The starting design was a 116-residue nanobody, modelled against a mostly helical surface of bacterial large ribosomal subunit protein uL29. All structures and binding effects described here were computed, and none was measured.

Target sequence: MKNYELREMDIAELKLQLQELNRTMFNLRYQKITNRLENNLRIRDVRREIARVNTIITEKTKSVERKA

Starting design: EVQLVESGGGQVETGGSLRLSCQASGSEFWRLILAWFRQRPGKEREFVATIILSNSLTTYGSSVKGRFTISRDNAKSTVYLQMNSLKPEDTAVYYCYAERRRSESWGQGTQVTVSS

Predicted structure:
């Protein structure tokens, strides 16, 4: 998902996105432990997406501080 | 559209305490970012504190950190600002602010006066 799409979401929607990403990460880690993970880059990509969503949440919080 | 009503302002002596309330209506309370701002005489409006209601994350302006506490009561759709160790410099009109996505709302403001 692109950054501008994430920035259009409210914090509650972004938290739902994080929940889905964390569930995906859990499934990928389970696949890795059981030697069923076909694409090792998937874990990296999902980790990066989680970081992006957390960054957007921080940006929204800081933008509130500047509404003065 | 969110409507905000502040209350709890008044006059208090230096070192005293006061609790402001901001009741929100007309929106899903838990989805809001709620914040307090204040405007001191002759100054621009400045940030005081914020709470993200979906995860309870709080942030404070440097001039009030350690003295002010923001909190919430979900059942009453209300956010509080507990102001302790008040100083004359805290004299201001305090405004409640809320946002969700692109929607923004401000309250009418409540006067806080801290006397020497």
């Amino acid at each position: 998902m692109k950054n501008y799409e994430l920035r259009e979401m409210d914090i509650a929607e972004l938290k739902l996105q994080l929940q889905e990403l964390n569930r995906t990460m859990f499934n990928l880690r389970y696949q890795k432990i059981t030697n069923r993970l076909e694409n090792n880059l998937r874990i990296r990509d999902v980790r990066r997406e989680i970081a992006r969503v957390n960054t957007i949440i921080t940006e929204k919080t800081k933008s509130v501080e500047r509404k003065a | 559209e969110v409507q905000l009503v502040e209350s709890g302002g008044g006059q208090v002596e230096t070192g005293g305490s006061l609790r402001l309330s901001c009741q929100a209506s007309g929106s899903e309370f838990w989805r809001l970012i709620l914040a307090w701002f204040r405007q001191r005489p002759g100054k621009e409006r400045e940030f005081v504190a914020t709470i993200i209601l979906s995860n309870s994350l709080t942030t404070y302006g440097s001039s009030v950190k350690g003295r002010f506490t923001i909190s919430r009561d979900n059942a009453k759709s209300t956010v509080y600002l507990q102001m302790n160790s008040l100083k004359p410099e805290d004299t201001a009109v305090y405004y409640c602010y809320a946002e969700r996505r692109r929607s923004e709302s401000w309250g009418q403001g409540t006067q806080v006066t801290v006397s020497s």

Numbering runs sequentially along each chain, without an antibody scheme. The binder's I33 and I52 lay on a largely nonpolar patch formed by target I11, T61 and V64. Its R31, R100, R101 and R102 formed salt bridges with an acidic cluster, target E8, D10 and E13, while its Y97, E104 and W106 gathered around target K67. Each candidate was compared with the baseline, the best design up to that point.

The first candidate combined I33M, T50N and R102H, and the prediction was reduced binding. In the baseline, I33 rested on target I11 and V64, T50 grazed target T61 and V64, and R102 paired with target E8. The variant could not be placed reliably, so no single substitution could be blamed.

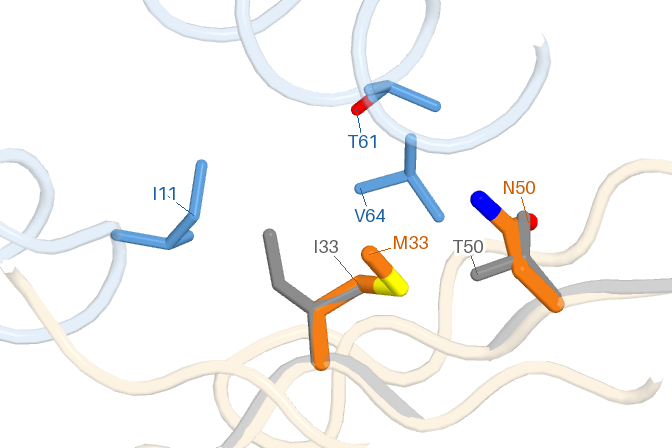
I33M and T50N, overlaid on the earlier pose near target I11, T61 and V64, with old side chains gray, new ones orange and target residues blue. Here and below, any dashes link polar atoms that lie close in one sampled model; some don't hold up in repeat predictions, and the text doesn't count them.

R102S left the predicted interaction essentially unchanged. Serine gave up this CDR3 position's salt bridge to target E8, suggesting that the bridge contributed little. The baseline kept its arginine.

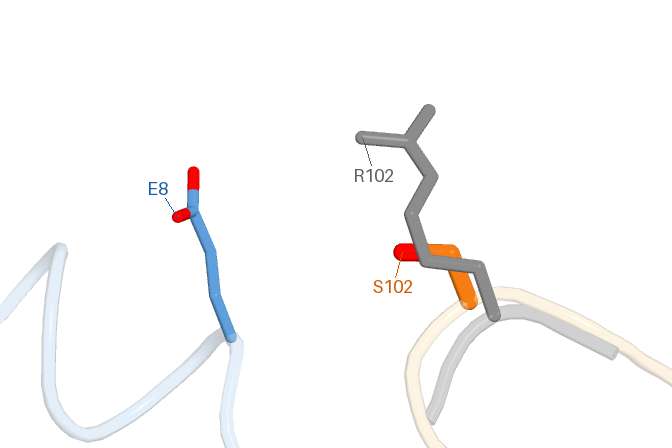
R102S beside target E8.

Predicted binding by the L34M candidate surpassed that of the baseline. Neither side chain at this CDR1 position made steady contact with the target, but CDR2 rearranged: L53 settled against target I11, A12 and K15, while S54 lost its contact with target A12 and its backbone hydrogen bond to K15. The benefit was probably indirect, and L34M was carried forward.

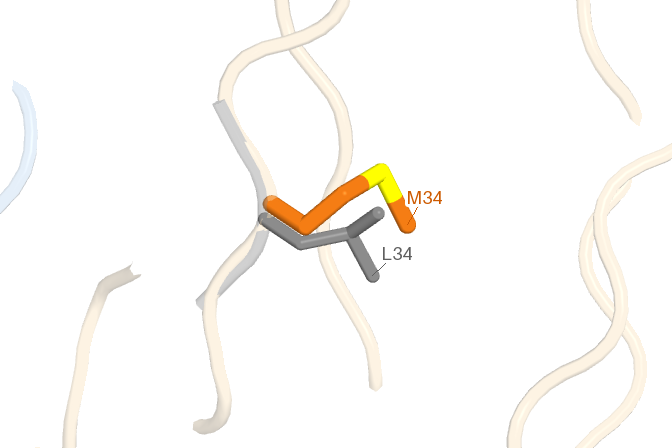
L34M, with no target residue close enough to draw.

The computed outcome of E99L with R101G was a loss of binding. In CDR3, E99 had brushed target V64 and K67, while R101 had lain against target D10 and paired with E13. No dependable pose emerged. Glycine removed a positive charge facing the acidic cluster and may have loosened the loop, but its effect could not be separated from that of E99L.

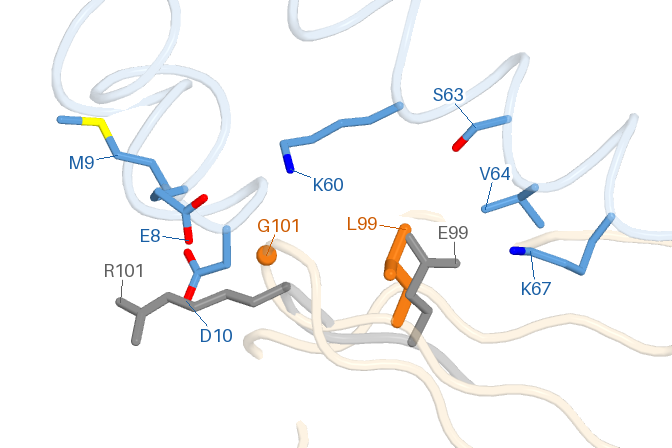
R101G and E99L, with target residues including D10, V64 and K67.

The candidate carrying W30Y, N55D and Y97F was expected to bind more strongly than the baseline. Both aromatic replacements kept their partners, Y30 on target A12 and F97 on target V64 and K67, and position 55 in CDR2 remained without a steady contact. Elsewhere, I33 gained target K60 and L53 lost target A12. These small shifts did not clearly explain the gain. All three substitutions entered the baseline.

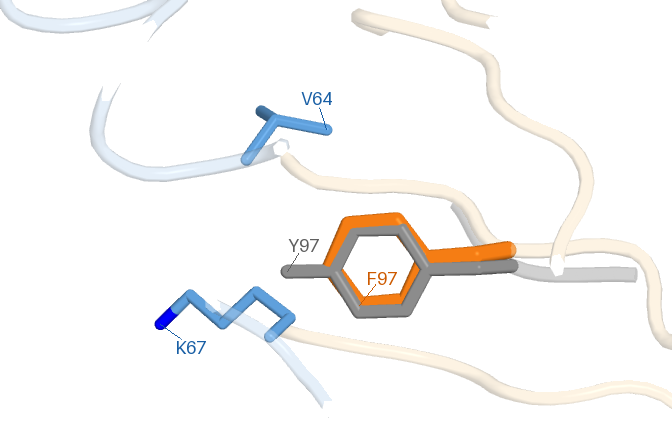
Y97F beside target V64 and K67.

For L53M, E99D and R102H together, the prediction was weaker binding. M53 lost the leucine's packing on target I11 and K15, the shorter D99 grazed target V64 but no longer K67, and H102 remained marginal at target E8, as the arginine had been. Lost packing was a plausible cause, though not an isolated one. The set was dropped.

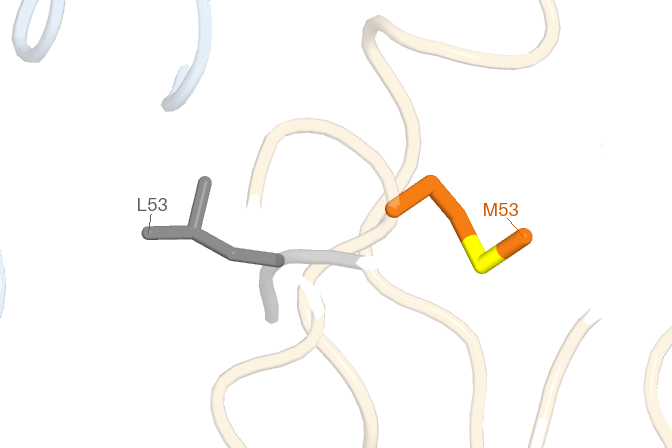
L53M, with the old binder overlaid on the new pose and no target residue near enough to draw.

T59K made no real difference to the modelled strength of the interaction. The CDR2 threonine had only skimmed target T61 and E65, whereas lysine packed against both and formed a salt bridge with E65. The cost of desolvating and ordering a flexible lysine may have offset these contacts. T59 stayed.

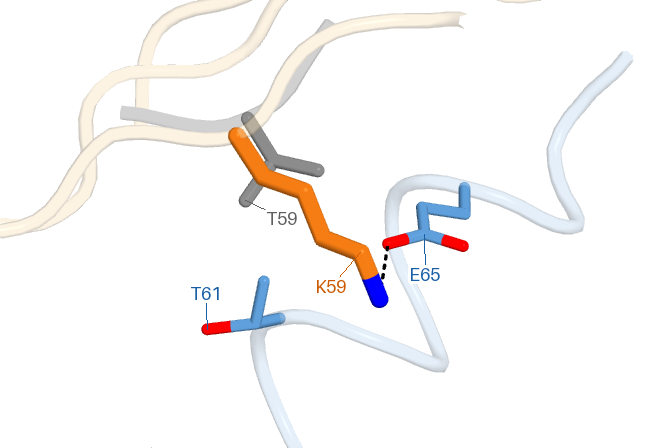
T59K beside target T61 and E65.

With L53F, F97I and E99I, predicted binding trailed the baseline by a wide margin. L53 had contacted target I11 and K15, while F97 and, more lightly, E99 had met target V64 and K67. The variant had no trustworthy pose. Added bulk in CDR2 or two β-branched residues in CDR3 might have spoiled the fit.

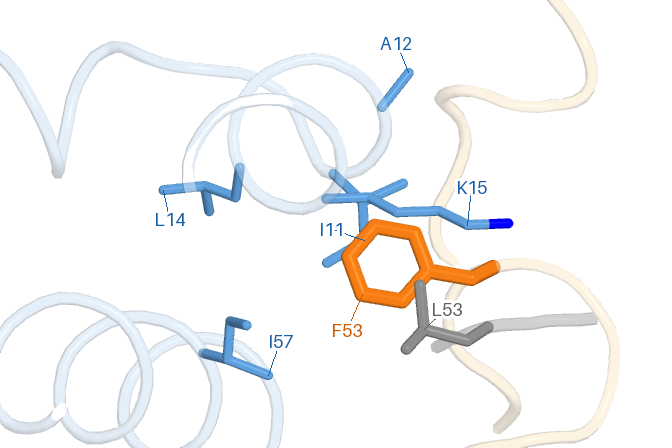
L53F, overlaid on the earlier pose near target I11, A12 and K15.

The outcome of I52F with T59I was a large predicted loss. I52 had fitted against target I11 and T61, with T59 at the edge of target T61 and E65. A phenyl ring may have been too large for the isoleucine's space, but the new contacts were uncertain and T59I could also have contributed.

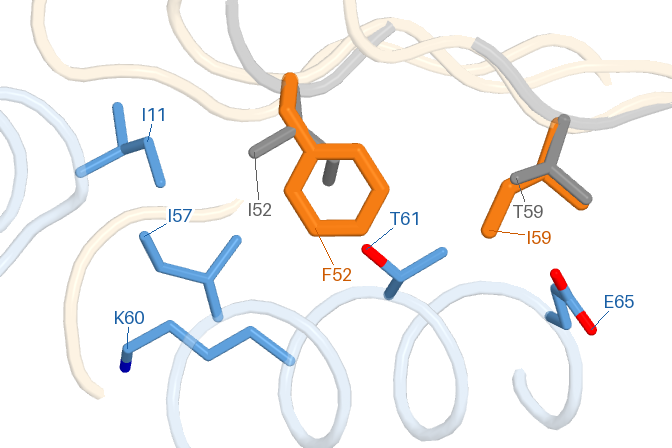
I52F and T59I, overlaid on the earlier pose near target I11, T61 and E65.

The reversion F97Y was expected to bind on par with the baseline. Either ring lay against target V64 and K67, so the hydroxyl appeared unimportant, and the earlier three-substitution gain more likely came from W30Y, N55D or both. F97 was retained.

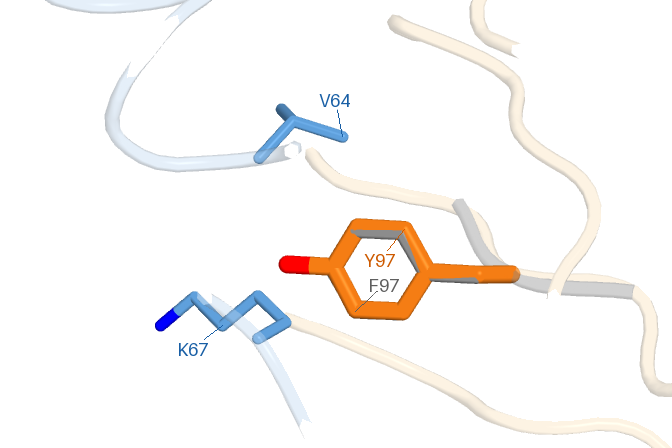
F97Y beside target V64 and K67.

A35M and I52L came next, and the prediction was sharply reduced binding. In CDR1, A35 had just reached target V64, while I52 had rested on target I11 and T61. The candidate could not be positioned with confidence. Methionine may have crowded the patch, or leucine's different branching may have fitted it poorly.

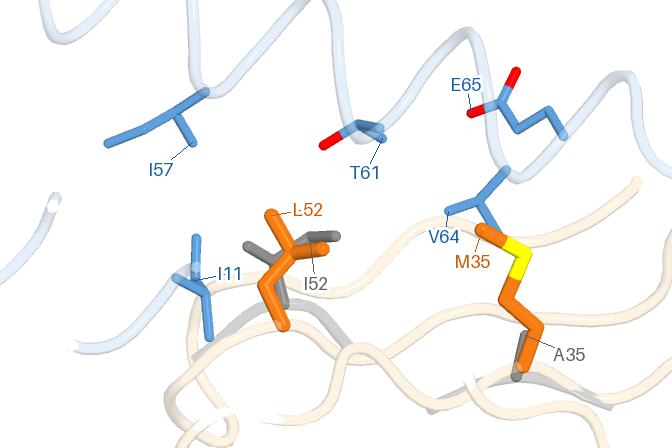
I52L and A35M, overlaid on the earlier pose near target I11, T61 and V64.

S54W with L57V strengthened the predicted interaction. Where serine had made no steady contact, tryptophan spread across target A12, K15 and L16, and binder position 57 exchanged light contacts with target I57 and T61 for one with K15. D55 gained a salt bridge to target K15, while L53 withdrew from target I11 and K15. A broad indole suits a surface of small and aliphatic groups, including a lysine's stem, which may explain the gain, although neither substitution was tested alone. Both were carried forward.

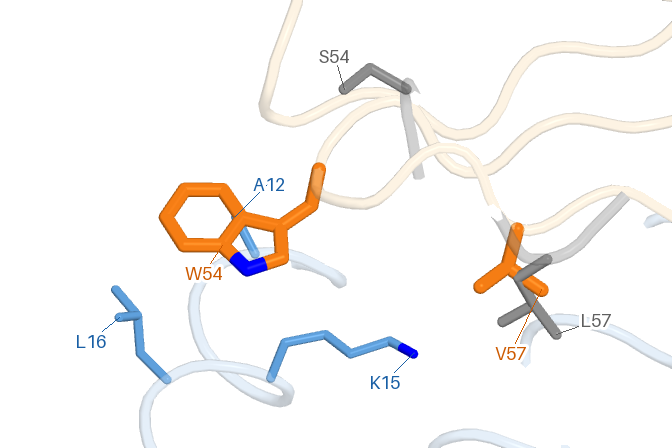
S54W and L57V near target A12, K15 and L16, with the old binder overlaid on the new pose.

Computed binding by the I33A candidate fell far below that of the baseline. Isoleucine had spanned target I11 and V64, whereas alanine scarcely reached I11, and binder R101 also lost a hydrogen bond to the backbone of target E8. This single substitution suggested that the patch needed a nonpolar side chain large enough to fill it.

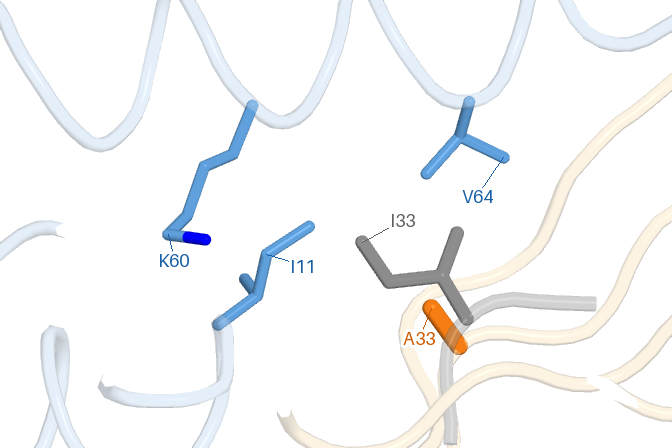
I33A among target I11, K60 and V64.

The modelled result of I33V with E99D was a large loss of binding. Valine still contacted target I11 and V64, while D99 lost the glutamate's faint contacts with target K60 and V64. The contacts alone did not account for so large a drop. The missing carbon at either position could have mattered, and E99D had appeared in a weaker candidate before.

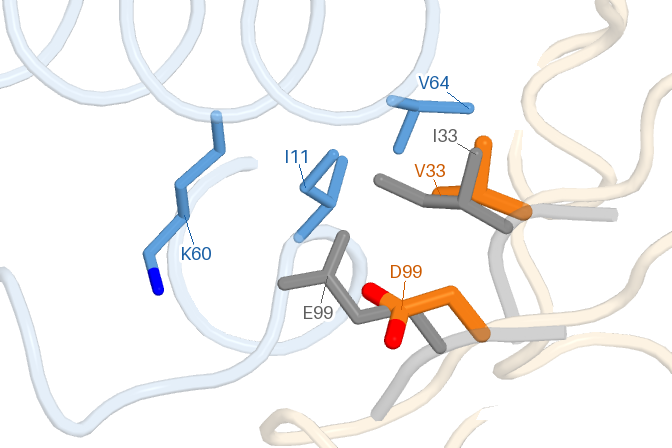
I33V and E99D near target I11, K60 and V64.

The R31K and I33K candidate was expected to bind far more weakly than the baseline. R31 had lain against target D10 and A12 and formed salt bridges with D10 and E13, and I33 had covered target I11 and V64. No reliable pose was found. Lysine preserved the charge at position 31 without arginine's broad hydrogen-bonding group, and at position 33 it brought charge to a nonpolar site. Either could have been costly.

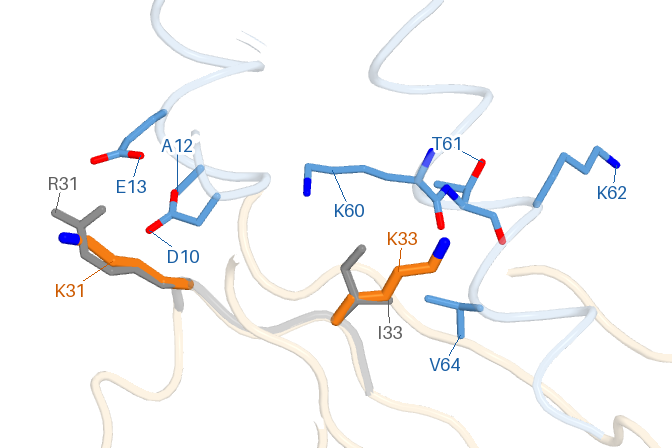
I33K and R31K, overlaid on the earlier pose near target D10, E13, K60 and V64.

For I33D alone, the prediction was greatly reduced binding. The isoleucine's packing on target I11 and V64 gave way to an uncertain pose. As with alanine, nonpolar bulk was lost, and burying a carboxylate was presumably unfavorable even with target K60 nearby.

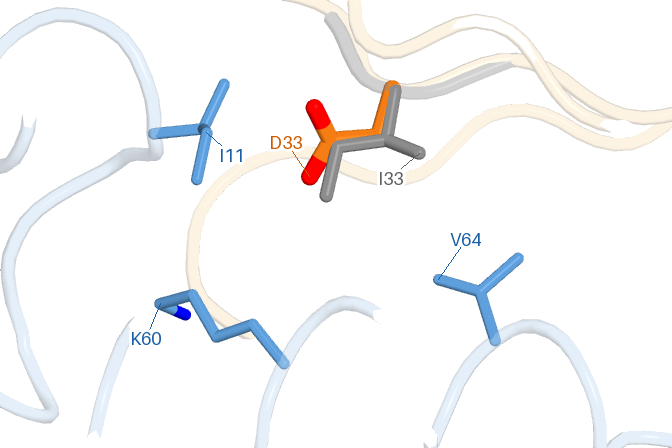
I33D, overlaid on the earlier pose near target I11, K60 and V64.

L53V strengthened the modelled interaction. Neither the leucine in this baseline nor the valine held a steady target contact, but binder T59 gained a hydrogen bond to target E65. The smaller residue may have helped CDR2 settle, an indirect effect that the contacts could not establish. L53V was kept.

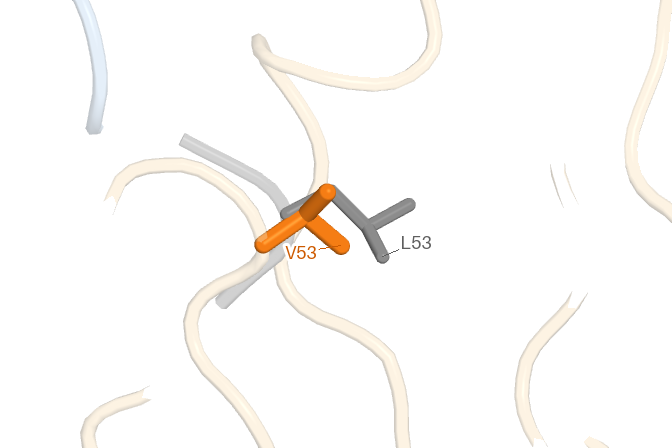
L53V, with no target residue close enough to draw.

The best design overall carried W30Y, L34M, L53V, S54W, N55D, L57V and Y97F. Its predicted binding was far better than that of the starting design, and its interface was modelled with moderate confidence.

Final design: EVQLVESGGGQVETGGSLRLSCQASGSEFYRLIMAWFRQRPGKEREFVATIIVWDSVTTYGSSVKGRFTISRDNAKSTVYLQMNSLKPEDTAVYYCFAERRRSESWGQGTQVTVSS

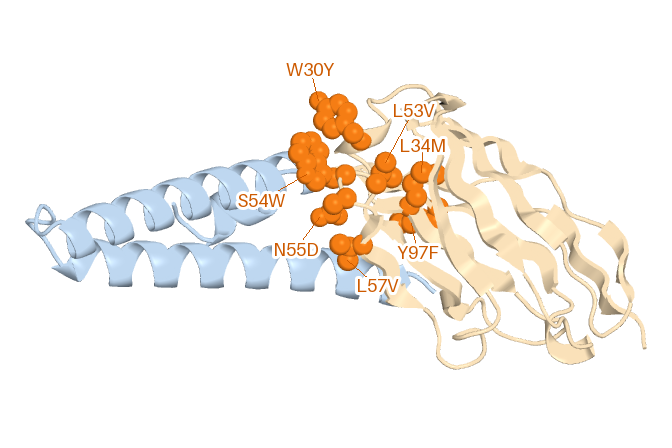
The final complex, with the target pale blue, the binder pale orange and side chains that differ from the start shown as orange spheres.

The predictions favored a closely fitted nonpolar center, with binder I33 on target I11 and V64 and binder I52 also on target I11. Around it they favored aromatic side chains: W54 across target A12, K15 and L16, Y30 on target A12, and either F97 or Y97 on target V64 and K67, supported by the binder's framework F37, F47 and W106. Complementary charges lined the rim, with R31, R100 and R101 facing target D10 and E13, D55 facing target K15, and E104 facing target K67. Binder M34 and V53 appeared to help indirectly, whereas removing a salt bridge at binder position 102 or adding one at 59 changed little. The clearest thing to avoid was a very small or charged residue at binder position 33. Every candidate that altered binder I52 or E99 also fared worse, though those positions were only changed alongside others.